Scientist: A tyrosine at the end of a helix marks this site on a DUF4180 domain-containing protein from Saccharospirillum.

The target is: MKQHTQLASDLIGRAMEHGYLLLDETELPAEFFNLSTGLAGEVMQKFVNYQLPLAIVVRAPSDHGDRFAELVHEHQRHPMIRFFADAESANVWLDSSR

The starting antibody Fv is: VH: EVQLQESGPGLVKPSETLSLTCTVSGFSLSEYDISWVRQPPGKGLEWLGVMLAGDYQAYNSVFKSRLTISKDNSKNQVSLKLSSVTAADTAVYYCARIDDDVDSFAYWGQGTLVTVSS VL: DIVLTQSPDSLAVSLGERATINCRASESVVLYGFHLEHWFQQKPGQPPKLLIYRKSNRASGIPDRFSGSGSRTDFTLTISSLQAEDVAVYYCHQNVIVPTTFGGGTKVEIK

Colleague: Every structure and binding effect here is computed, with nothing measured. Numbering runs sequentially along each chain. Antibody residues are marked heavy or light; unmarked ones belong to the target.

Scientist: Light Phe34 rests against Gly41 and Glu42, and light Asn95 hydrogen-bonds to Asn49. If light F34Y + N95Y were made, would binding suffer?

Colleague: No, it is predicted to hold steady, so the starting design remains the current lead. Light Tyr95 keeps a backbone bond to Asn49 and bonds to Tyr50, while light Tyr34 makes no lasting contact. Gains and losses may cancel.

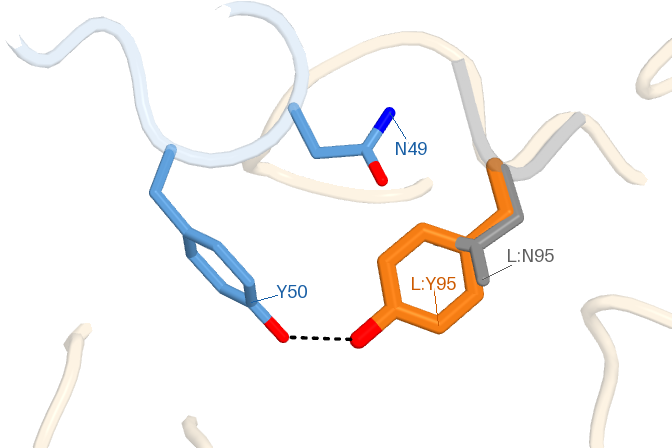
Light N95Y beside Asn49 and Tyr50, with the old side chain gray, the new one orange and the target blue. Here and below, any dashes link polar atoms that lie close in one sampled model; the description keeps to bonds found in a majority of the models.

Scientist: Heavy Leu52 grazes Ile12, Met16 and Tyr50. Does heavy L52W leave binding intact?

Colleague: No, it severely impairs predicted binding. No reliable bound arrangement emerges, perhaps because the bulky indole lacks room.

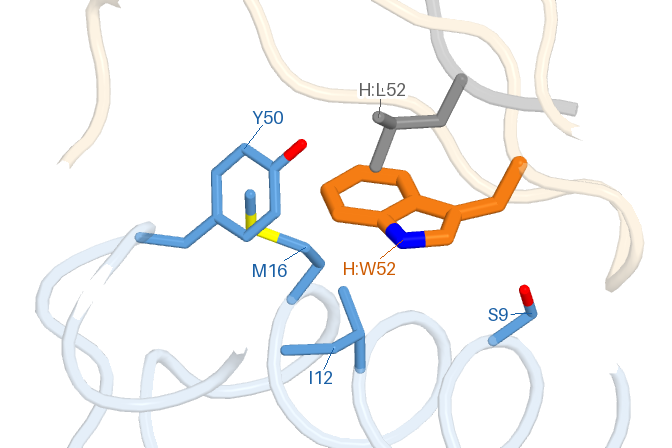
Heavy L52W with Ile12, Met16 and Tyr50.

Scientist: Light Tyr32 nestles among Gly41, Met44, Gln45 and Ile81 and hydrogen-bonds to His75; light Ile97 touches Val48 and Gln51. Is it correct that light Y32F + I97L outperforms the current lead?

Colleague: It is predicted to underperform badly, with no dependable placement. Losing the hydroxyl that can bond to His75 is a plausible cause, but either replacement could contribute.

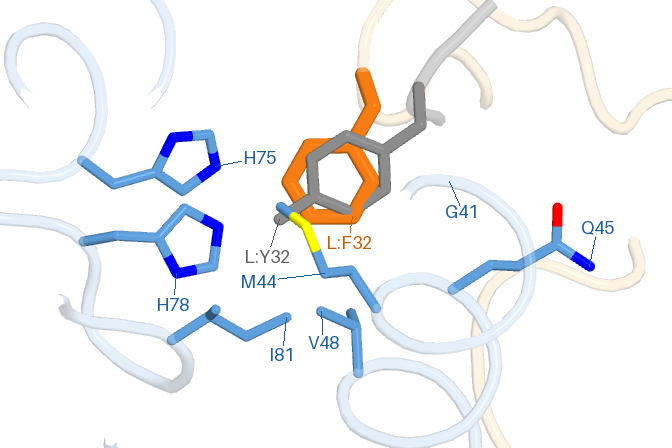
Light Y32F with Met44, Gln45 and His75.

Scientist: Light Phe34 meets Gly41 and Glu42, while light Thr100 has no consistent contact. Is light F34K + T100F predicted to strengthen or weaken binding?

Colleague: Predicted to strengthen it, making this the current lead. Light Lys34 and heavy Asp103 hydrogen-bond to Gln45, while light Phe100 and heavy Val50 press against Tyr50. Pairing the amide and burying the ring may both help.

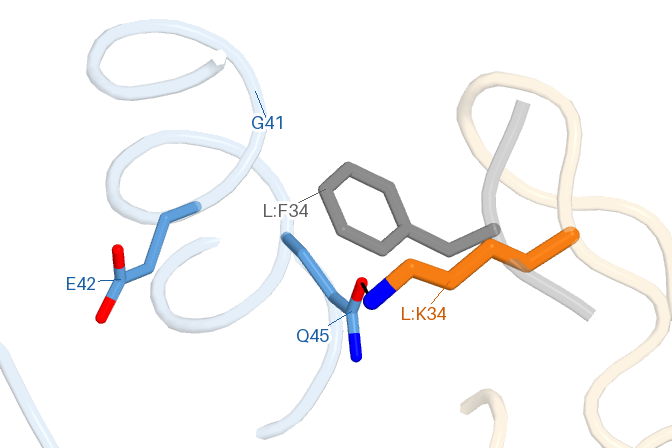
Light F34K with Gly41, Glu42 and Gln45.

Scientist: Heavy Asp33 brushes Lys46 and Tyr50, and light Leu36 leans on Gln45. With heavy D33Q + light L36V, would binding suffer?

Colleague: No, modelled binding holds steady, and the current lead stays. Heavy Gln33 hydrogen-bonds to Tyr50, possibly offsetting the shorter light Val36 losing Gln45.

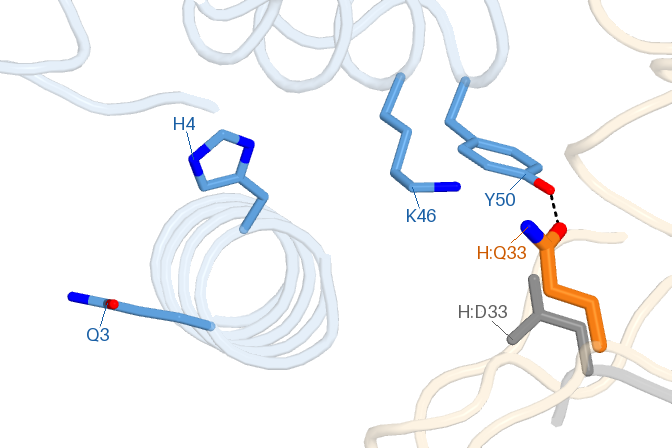
Heavy D33Q with Lys46 and Tyr50.

Scientist: Light Tyr32 now touches Met44 and Gln45, still bonding to His75. Does light Y32L leave binding intact?

Colleague: No, it impairs predicted binding. Leucine contacts Gly41 and Met44 but loses Gln45 and His75, suggesting that hydrophobicity alone cannot replace tyrosine's reach and hydroxyl.

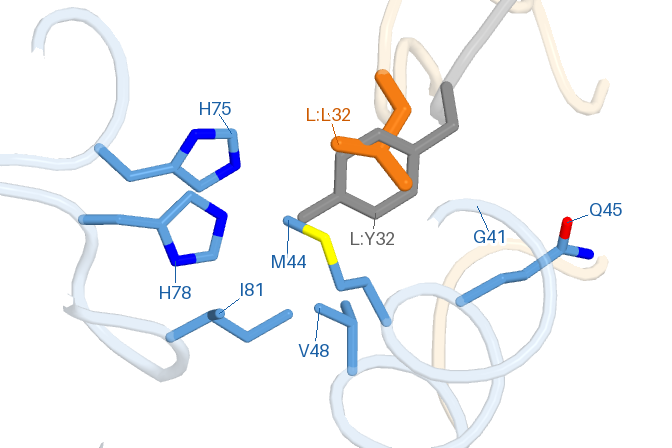
Light Y32L with Gly41, Met44 and His75.

Scientist: Heavy Val50 sits against the target's Tyr50. Is it correct that heavy V50M outperforms the current lead?

Colleague: No, it falls far behind in the predictions, with no trustworthy complex. The longer side chain may crowd that ring.

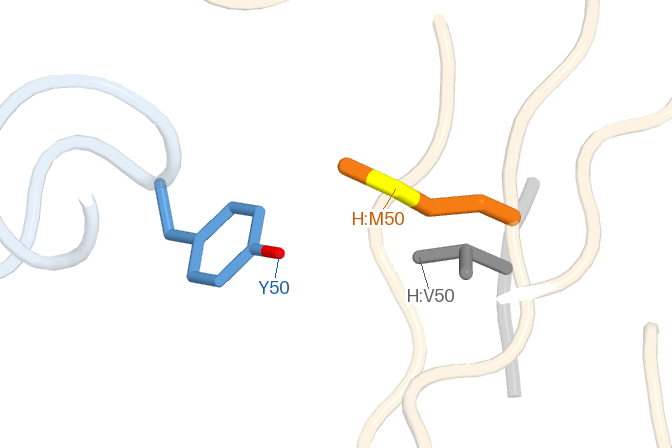
Heavy V50M with the target's Tyr50.

Scientist: Heavy Glu31 skims Lys2 and Gln3. Is heavy E31Y expected to strengthen or weaken binding?

Colleague: Neither; predicted binding stays about the same, so it isn't kept. The tyrosine lies against Gln6, probably too peripheral a contact to matter.

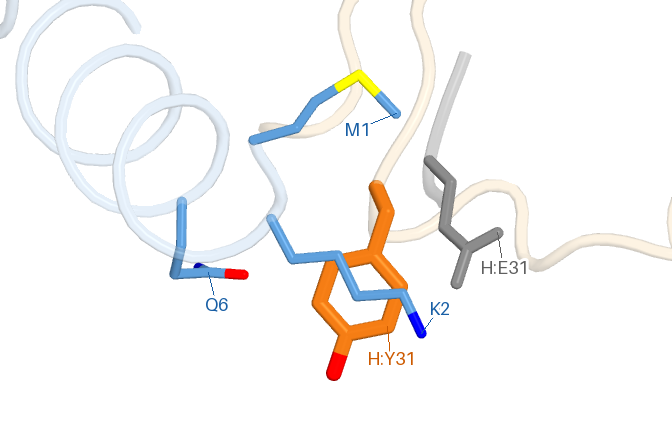
Heavy E31Y with Met1, Lys2 and Gln6.

Scientist: Light Tyr32 bonds to His75, and light Lys34 to Gln45. If light Y32K + K34L were made, would binding suffer?

Colleague: Yes, predicted binding suffers greatly, and the antibody cannot be placed reliably. Removing both bonding partners, along with an aromatic ring, may be why.

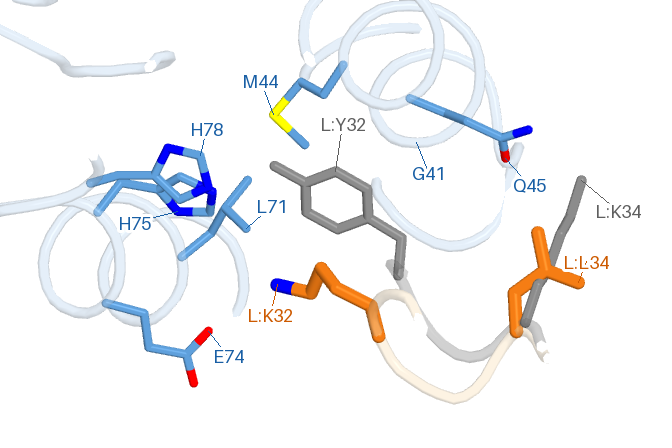
Light Y32K + K34L laid onto the earlier design's pose, with Met44, Gln45 and His75.

Scientist: Light Leu36 contacts Gln45, and light Phe100 contacts Tyr50. Does light L36P + F100P leave binding intact?

Colleague: No, computed binding is impaired. Neither proline holds a contact, the antibody shifts, and heavy Val50 and heavy Leu52 leave Tyr50. Proline may distort the backbone as well as removing packing surface.

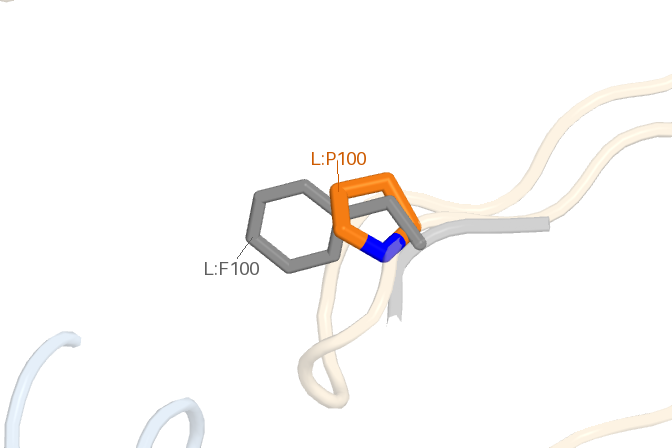
Light F100P, with the old binder laid onto the new pose.

Scientist: Heavy Leu52 now rests on Met16 and Tyr50, and light Leu31 on Gln45 and Val48. Is it correct that heavy L52M + light L31T outperforms the current lead?

Colleague: No, this variant is predicted to underperform. Heavy Met52 adds Ile12, but light Thr31 loses Val48, and Gln45 loses its bonds to heavy Asp103 and light Lys34. Those losses probably outweigh the gain.

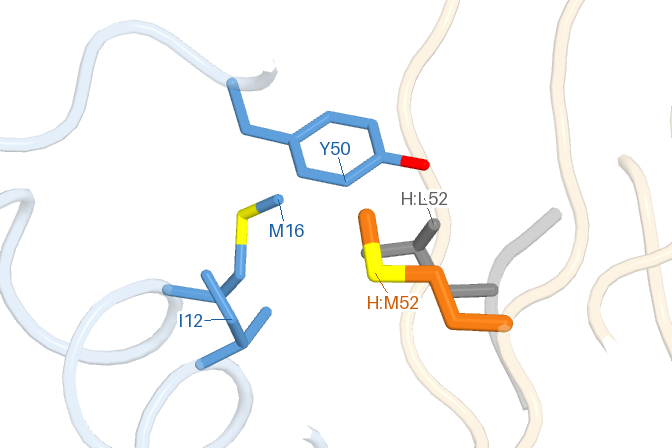
Heavy L52M with Ile12, Met16 and Tyr50.

Scientist: Heavy Gln57 just reaches Met16, as heavy Ile98 does Tyr50. Is heavy Q57A + I98L predicted to strengthen or weaken binding?

Colleague: Predicted to strengthen it, and both replacements join the current lead. Heavy Ala57 only grazes Met16, and heavy Leu98 Lys46, so their contacts don't explain it. Light Phe100 gains Asn49, which may reflect subtle repacking.

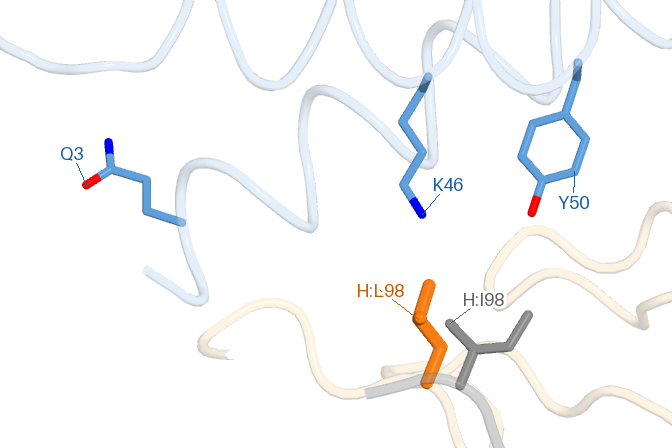
Heavy I98L with Gln3, Lys46 and Tyr50.

Scientist: Heavy Leu52 touches Tyr50, and light Tyr32 retains Met44, Gln45 and His75. With heavy L52Y + light Y32F, would binding suffer?

Colleague: Yes, predicted binding drops sharply, with no credible arrangement. Added bulk at heavy 52, the missing hydroxyl at light 32, or both could be responsible.

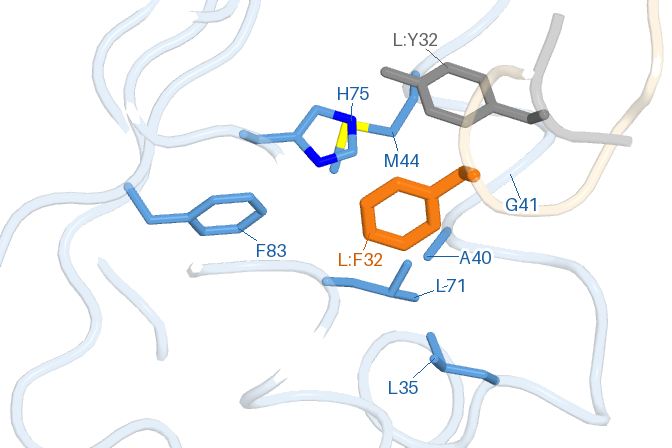
Light Y32F with Gly41, Met44 and His75.

Scientist: Heavy Leu98 brushes Lys46, while light Leu31 covers Gln45 and Val48. Does heavy L98D + light L31M leave binding intact?

Colleague: No, it impairs modelled binding. Light Met31 keeps the same partners, but heavy Asp98 forms no stable contact and light Ile97 loses Val48. A charge replacing a hydrophobic side chain may be costly, though this variant doesn't isolate that.

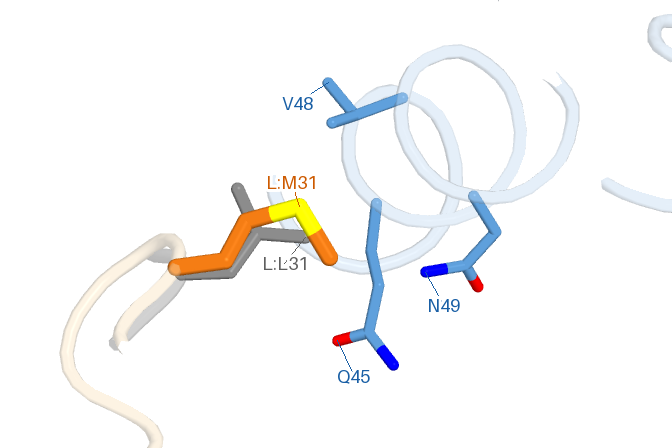
Light L31M with Gln45, Val48 and Asn49.

Scientist: Heavy Tyr56 lies across Gly13, Met16 and Glu17. Is it correct that heavy Y56G outperforms the current lead?

Colleague: Correct; it is predicted to bind better and is carried forward. Glycine only skims Met16, while heavy Asp33 gains a hydrogen bond to Tyr50. The contacts hardly explain this; perhaps glycine lets the loop settle with less strain.

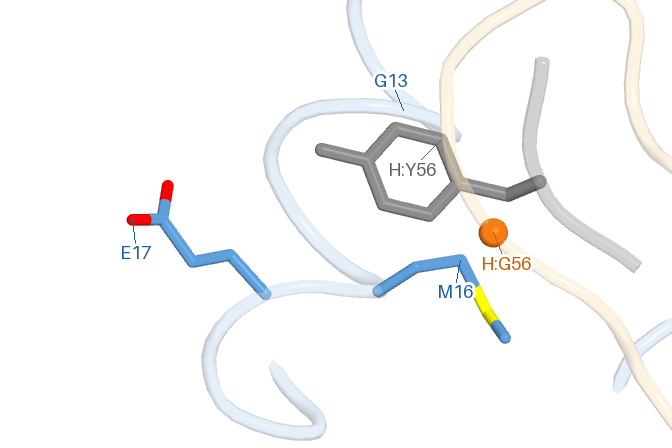
Heavy Y56G with Gly13, Met16 and Glu17.

Scientist: Heavy Ala58 makes only glancing contact with Met16 and Tyr50. Is heavy A58I predicted to strengthen or weaken binding?

Colleague: Predicted to strengthen it, giving a new current lead. Isoleucine fits against both, probably filling hydrophobic space that alanine leaves open, although heavy Asp33 loses a salt bridge to Lys46.

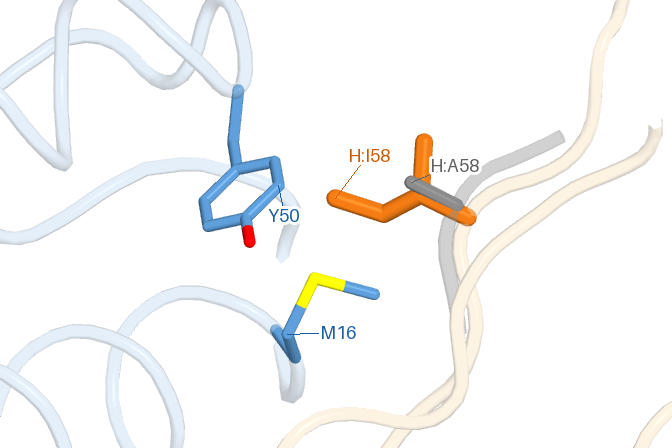
Heavy A58I with Met16 and Tyr50.

Scientist: Which design is best overall?

Colleague: The one combining light F34K + T100F with heavy Y56G + Q57A + A58I + I98L. It is predicted to bind far better than the start, with a confidently modelled interface.

Its sequence is: VH: EVQLQESGPGLVKPSETLSLTCTVSGFSLSEYDISWVRQPPGKGLEWLGVMLAGDGAIYNSVFKSRLTISKDNSKNQVSLKLSSVTAADTAVYYCARLDDDVDSFAYWGQGTLVTVSS VL: DIVLTQSPDSLAVSLGERATINCRASESVVLYGKHLEHWFQQKPGQPPKLLIYRKSNRASGIPDRFSGSGSRTDFTLTISSLQAEDVAVYYCHQNVIVPFTFGGGTKVEIK

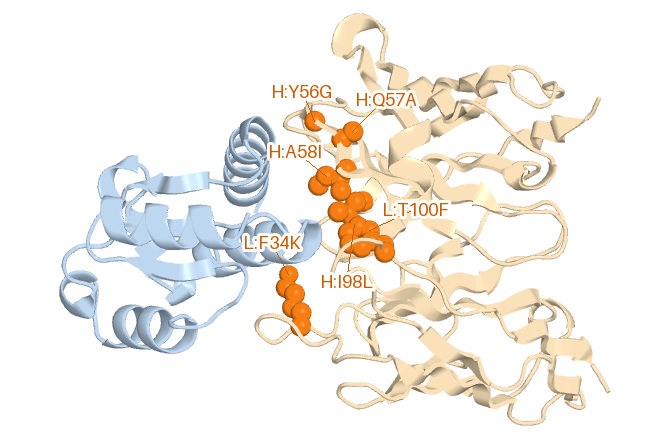
The whole final complex, with the target pale blue, the binder pale orange and changed side chains as orange spheres.

Scientist: What does this target want from a binder?

Colleague: The predictions favor a hydrophobic surround for Tyr50: aromatic light Phe100, plus medium-sized aliphatic heavy Leu52 and heavy Ile58, which also cover Met16. Heavy Asp33 hydrogen-bonds to Tyr50, and acidic heavy Asp100 pairs with Lys46.

They also favor tyrosine at light 32 for His75, polar partners for Gln45 in light Lys34 and heavy Asp103, and aliphatic light Leu31 and light Ile97 over Val48. Light 95, 96 and 98 hold Asn49 through backbone hydrogen bonds, and glycine is preferred to tyrosine at heavy 56.

They disfavor large aromatics at heavy 52, methionine at heavy 50, replacing light Tyr32, and the proline pair at light 36 and 100.